# Reshaping a nanobody against an ISLre2 family transposase

The nanobody covers a mostly helical surface of an ISLre2 family transposase from Eubacteriales, where several leucines and a tyrosine lie among charged side chains. All structures and binding outcomes here are computed, and none is measured.

Target sequence: MINSIQHFQEQGVKNLTEIFSHYTDDLTKFAEMVYGVTKEVTKLGLSLIKEELESYDELLRKRQDLRKGWYIERRDETKLLTSLGEICYSRTYFHNKETGEYCYLLDRLMGLESHARIS

Starting nanobody: QVQLVETGGGLVQPGGSLKLSCAASGSTFRPDAMGWYRQAPGKQRELVATMLNNVLLYSEDSVKGRFTISRDNAKNTVYLQMNSLKPEDTAVYYCNAITKRNGITDYWGQGTQVTVSS

The predicted pose of the binder on its target:
């Protein structure tokens, strides 16, 4: 969340300012302005959602005390379809040596198991 | 920034009960995880119970059924209800909070003594 907001403050705000400046110079560019604004806001939204998911995965990876009995097997990239668009995020595959179970603990925590689309 | 203050420790007889409280102060944001650790004399600090937000992630086998962790997120406070206390529960109990906001950061309380003796 903080990285996404910092990037928006440094680059996103600049991009929006330029979009509105071009539109203000020529009002017939209204549709182009709407497209540009939509693109910037959607980019921020997807970045915020991705950062949230990956920050919990990182917490689970670094804190064995929060996932006792679960061992890191690998980290995979996957896709989640949302109402804002597609998110590509990294998640960790864990193995529970006591039960033999394998699981993406992030997805279980968030209730995302067996979901192909989030609206 | 975040300061943790434990209360509720003390001396009790075997079979007694105590309720520990730990309030997080000095911050406008909620810790992501809160939990309790304990350290008996001459032993390493061990995890007793922890919650990620409102989800119980862990409770040590030796305290299951006797200790209950809970949180009041509006007050940034975590509780440990300790019932059926045994001499082996004697330890300094530490509150822990974890934030993920700017990297993973731990916060620790100074600890509260729990002594169970006949």

Numbering runs sequentially along each chain and follows no antibody scheme. Each step alters the working design, the best so far, which is initially the starting nanobody.

## Step 1: I104K

Binder I104, in CDR3, rests against target L59, K62 and R63. Predicted binding by the I104K variant trails that of the working design. No reliable bound arrangement emerges, so its contacts are unknown. A positive charge is probably unwelcome beside two basic target residues.

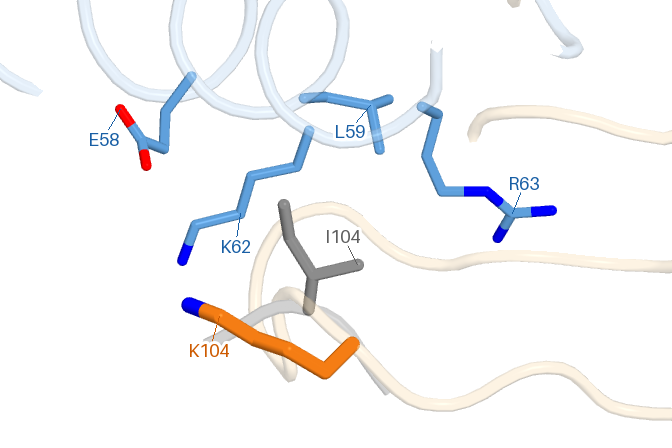
I104K, with the old side chain gray, the new one orange, and target E58, L59, K62 and R63 blue. Dashes in these pictures mark polar contacts in a single prediction; the text goes by what most predictions agree on, which may be fewer bonds.

## Step 2: D32P and N53I

Binder D32 in CDR1 grazes target Y56, to which N53 in CDR2 hydrogen-bonds. Carrying D32P and N53I, the binder is expected to attach with about equal firmness, and neither is kept. P32 remains a marginal contact, while I53 leans on the tyrosine. Nonpolar contact may compensate for the lost hydrogen bond.

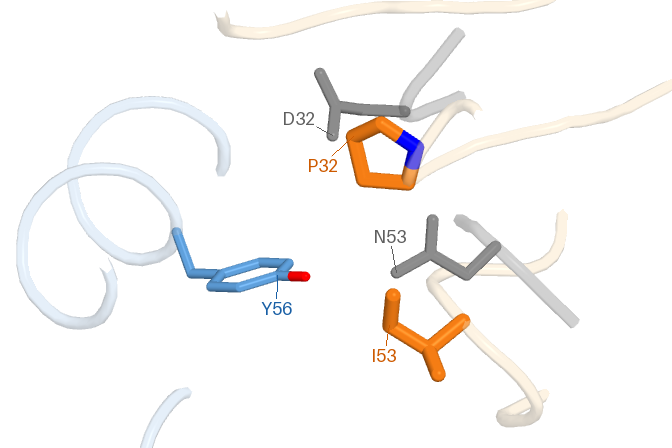
D32P and N53I beside target Y56.

## Step 3: L52N

Binder L52, in CDR2, lies against target Y56 and L109. For L52N, predicted binding is lower. The variant cannot be placed on the target with confidence. A polar amide is likely a poor replacement for leucine against these largely hydrophobic partners.

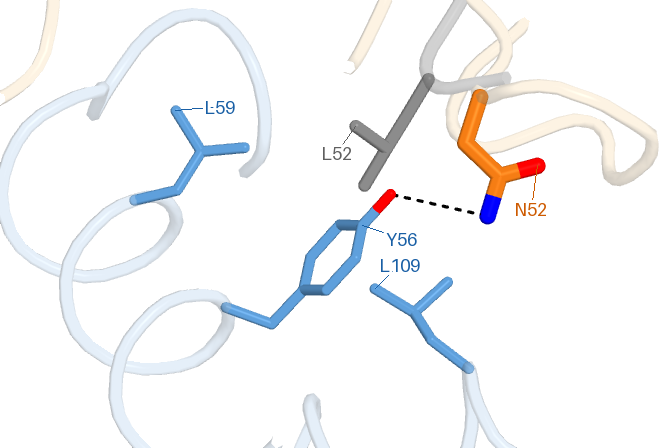
L52N with target Y56, L59 and L109.

## Step 4: R101T

Binder R101, in CDR3, touches target I2. The computed effect of R101T on binding is roughly neutral, so arginine stays. Threonine makes no lasting target contact, which suggests that the touch near the target's N terminus contributes little.

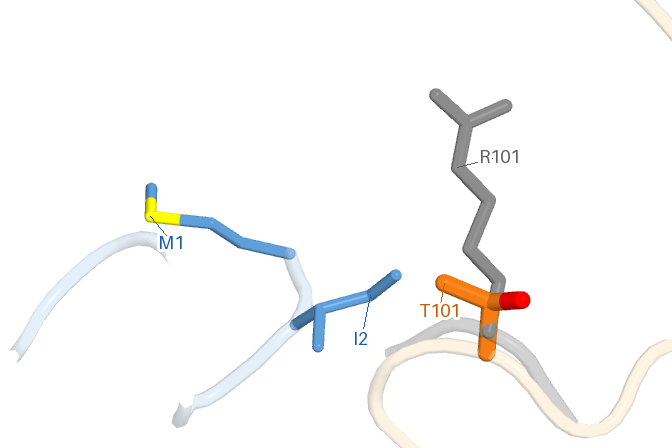
R101T with target M1 and I2.

## Step 5: K100V

Binder K100, in CDR3, forms a salt bridge with target E52, hydrogen-bonds to target S55 and lies along target S55 and Y56. Introduced into the working design, K100V produces a predicted gain in binding and is carried forward.

Valine gives up both polar bonds but still meets target S55 and Y56, and adds target L59. A compact hydrophobic group may suit this helix face better than lysine, whose charge is costly to withdraw from water.

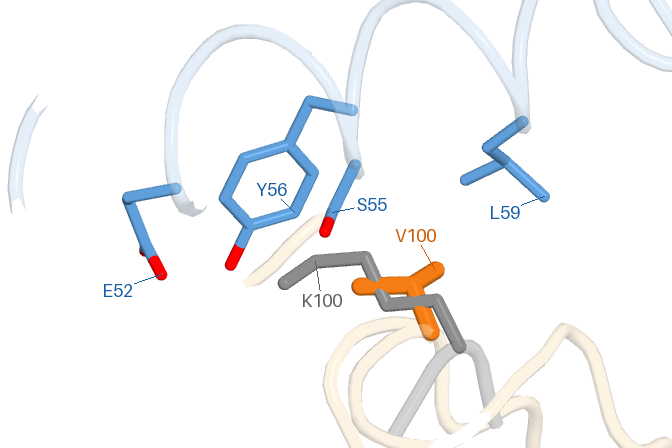
K100V among target E52, S55, Y56 and L59.

## Step 6: N53G

Binder N53 hydrogen-bonds from CDR2 to target Y56. Following N53G, the complex is predicted to be more stable, and the substitution is kept. Glycine has no persistent target contact, so the contacts do not explain the gain. Its backbone freedom might let the loop settle more comfortably.

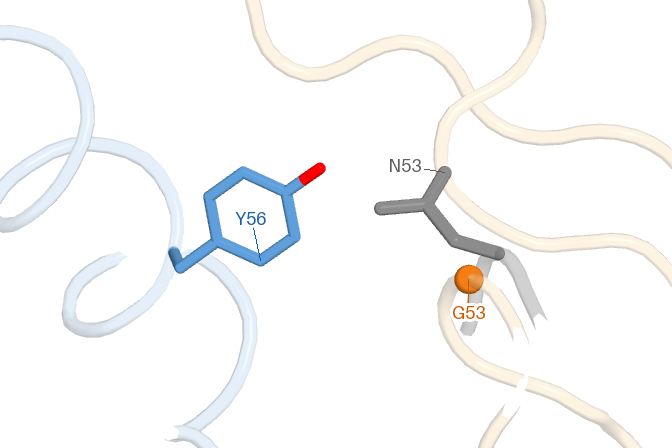
N53G near target Y56.

## Step 7: L52S

In the working design, now holding K100V and N53G, binder L52 touches target Y56. Modelled binding by the L52S variant falls short of the working design's. Serine only brushes the ring, and binder L57 loses target L109. Together with L52N, this suggests a need for hydrophobic bulk here.

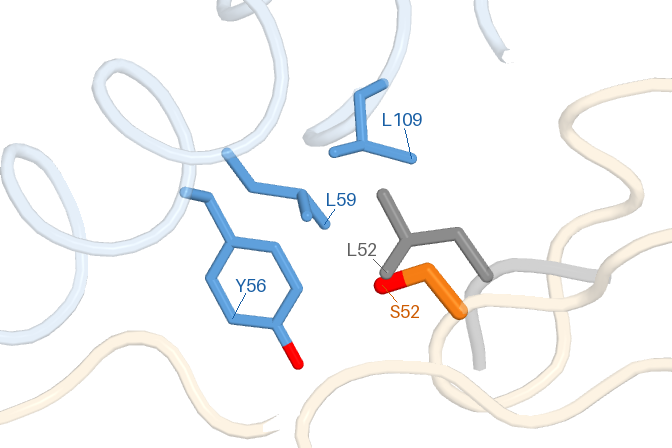
L52S with target Y56, L59 and L109.

## Step 8: I98V

Binder I98, in CDR3, sits against target L59. Carrying I98V, the binder is expected to attach far less firmly. Valine scarcely reaches target L59 and R63. Although it is only one carbon smaller, it may leave a gap in a closely fitted part of the interface.

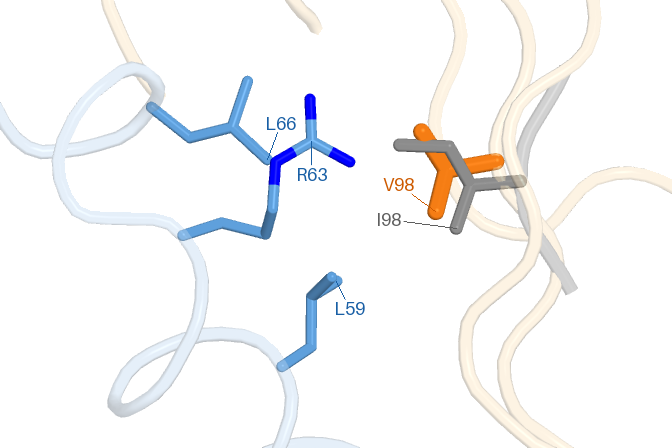
I98V with target L59, R63 and L66.

## Step 9: D32Y and I98Y

Binder D32 now touches and hydrogen-bonds to target Y56, close to the like charge of target E52. Binder I98 meets target L59. For D32Y with I98Y, predicted binding is much lower.

Y32 hydrogen-bonds to target E52 and contacts target S55 and Y56, while Y98 meets target L59 and R63, hydrogen-bonding to the latter. These contacts do not account for the loss. Tyrosine may be too bulky at binder position 98, but neither substitution is tested alone.

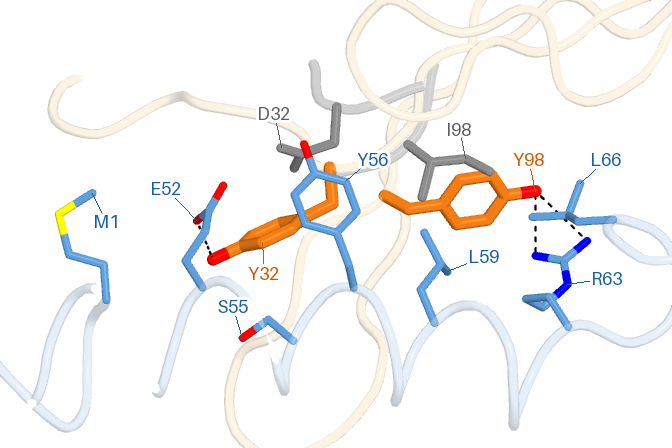
D32Y and I98Y with target E52, S55, Y56, L59 and R63.

## Step 10: V55Y and I104V

Binder V55 in CDR2 skims target L109, and binder I104 spans target E58, L59 and K62. The predicted effect of V55Y with I104V on binding is detrimental. Y55 reaches target R108 and L109, but V104 retains only target L59. Reduced coverage of the helix could be responsible, as could the added tyrosine.

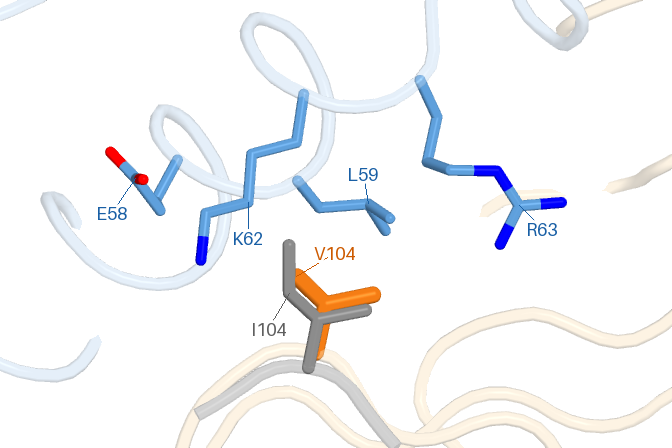
I104V with target E58, L59, K62 and R63.

## Step 11: Y58G and I104M

Binder Y58 in CDR2 lies along target K68, while binder I104 covers target E58, L59 and K62. Introduced together, Y58G and I104M produce a loss in computed binding. G58 holds no stable contact, and M104 meets target L59 and R63. Either the missing side chain or methionine's different fit may be the cause.

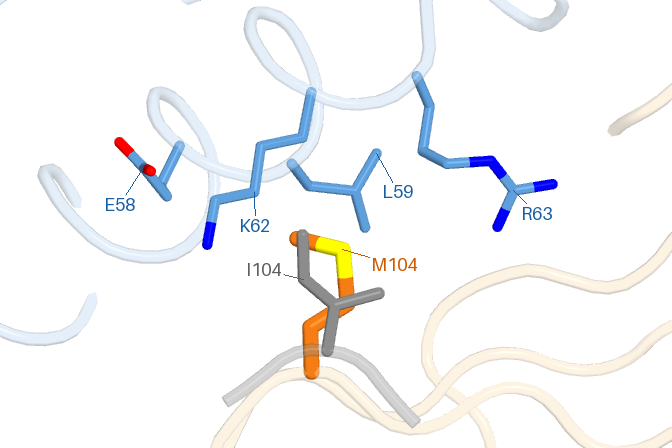
I104M with target E58, L59, K62 and R63.

## Step 12: D32N and L57W

Binder D32 hydrogen-bonds to target Y56 near acidic target E52. Binder L57, in CDR2, touches target L60, L66 and L109. Following D32N and L57W, the modelled complex is more stable, and both join the working design.

W57 nestles against target L60, L105 and L109 and hydrogen-bonds to the backbone of target L66. N32 stays against target Y56, with a backbone hydrogen bond, and the like-charge pairing disappears. Broader coverage of the leucines and relief of repulsion are both plausible reasons, and their shares cannot be separated.

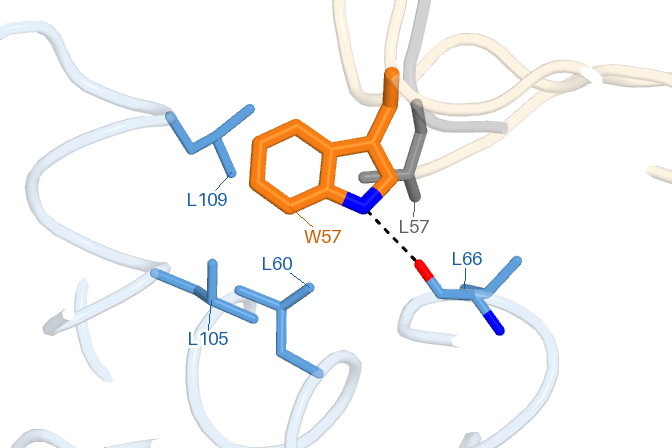
L57W among target L60, L66, L105 and L109.

## Step 13: R30Y

Binder R30, in CDR1, has no consistent partner on the target. Predicted binding by the R30Y variant resembles that of the working design, which keeps arginine. Tyrosine finds no regular partner either, so this position is probably peripheral.

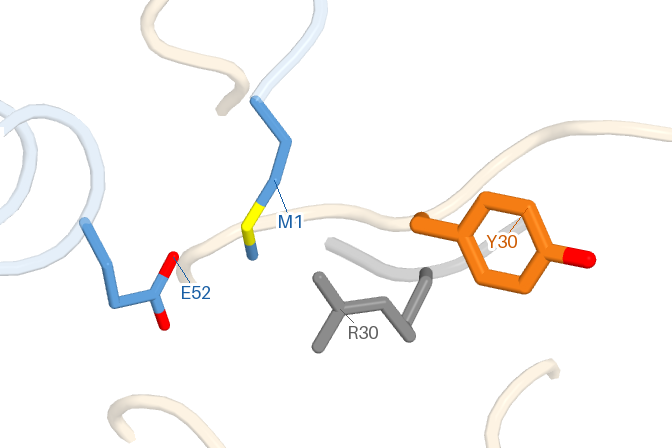
R30Y with target M1 and E52.

## Step 14: I104H

Binder I104 now contacts target L59 and K62. Carrying I104H, the binder is expected to attach about as firmly, and isoleucine stays. Histidine leaves target L59 but touches target K62 and R63, hydrogen-bonding to the arginine. Being mostly uncharged, it may tolerate these basic neighbors better than lysine does.

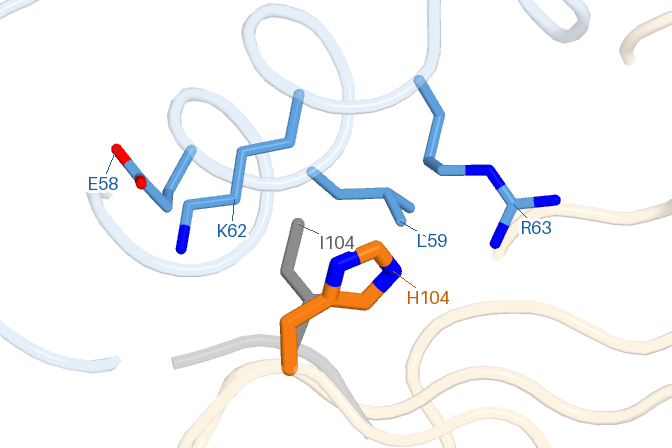
I104H with target E58, L59, K62 and R63.

## Step 15: Y58I

Binder Y58 rests on target K68. For Y58I, predicted binding is about steady, and the substitution is set aside. Isoleucine touches target L66 instead, while binder framework residue L47 loses that contact. The aromatic ring appears replaceable by another sizeable nonpolar group.

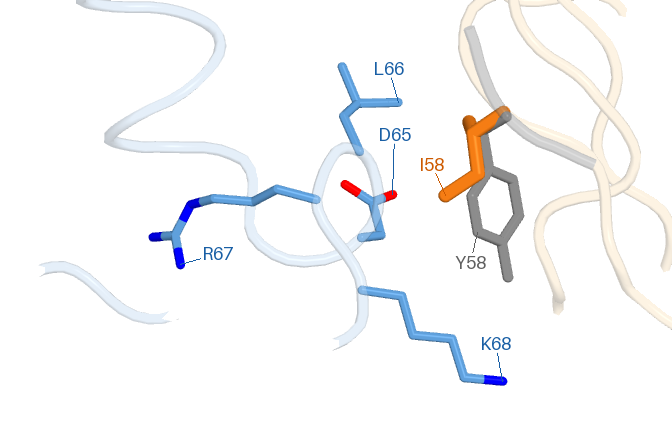
Y58I with target D65, L66, R67 and K68.

## Step 16: N32S and G103L

Binder N32 lies against target Y56 with a backbone hydrogen bond, and G103 in CDR3 just reaches target E58. The computed effect of N32S with G103L on binding is unfavorable. S32 keeps the tyrosine contact without the bond, and L103 gains no lasting partner. The lost bond or reduced loop flexibility could each contribute.

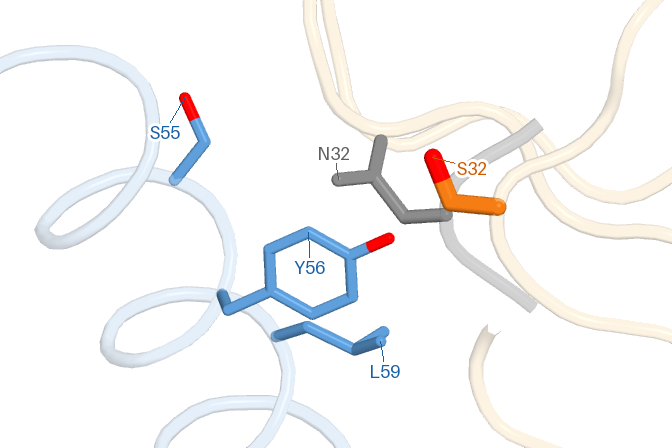
N32S with target S55, Y56 and L59.

## The final design

The best design overall is the one from step 12, carrying D32N, N53G, L57W and K100V. Its predicted binding is far better than that of the start, and its interface is modelled with confidence.

Final sequence: QVQLVETGGGLVQPGGSLKLSCAASGSTFRPNAMGWYRQAPGKQRELVATMLGNVLWYSEDSVKGRFTISRDNAKNTVYLQMNSLKPEDTAVYYCNAITVRNGITDYWGQGTQVTVSS

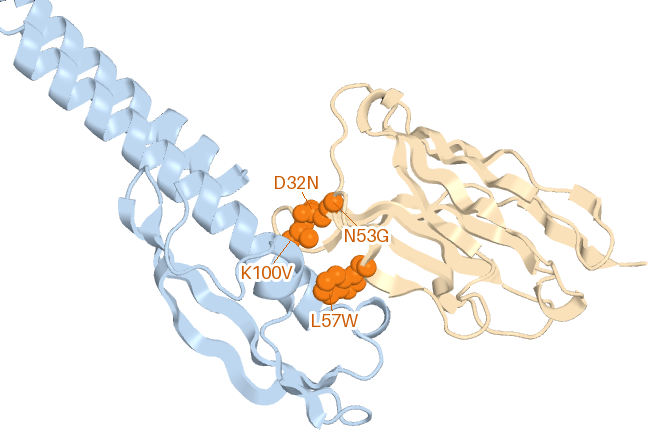
The whole final complex, with the target pale blue, the binder pale orange and the side chains that differ from the start as orange spheres.

## What this target wants from a binder

The predictions favor closely fitted aliphatic side chains in CDR3 around target L59. Binder position 98 does best with isoleucine, and shortening it to valine is very costly. Position 100 prefers valine to lysine, even at the price of a salt bridge. Position 104 accepts isoleucine or histidine.

In CDR2, they favor leucine at 52, glycine at 53, and tryptophan at 57 over target L60, L105 and L109. The tryptophan is supported only in combination with neutral asparagine at CDR1 position 32, beside target Y56.

Polar links complete the modelled interface, though no step tests them directly: binder Y37 with target R63 and D65, binder E60 with target K68, and binder D106 with target R63. Binder positions 30, 58 and 101 each tolerate the one substitution tried there alone.

The predictions argue against small polar residues at binder position 52, a shorter side chain at 98 and lysine at 104. On this surface, they appear to reward a close nonpolar fit more than additional polar bonds.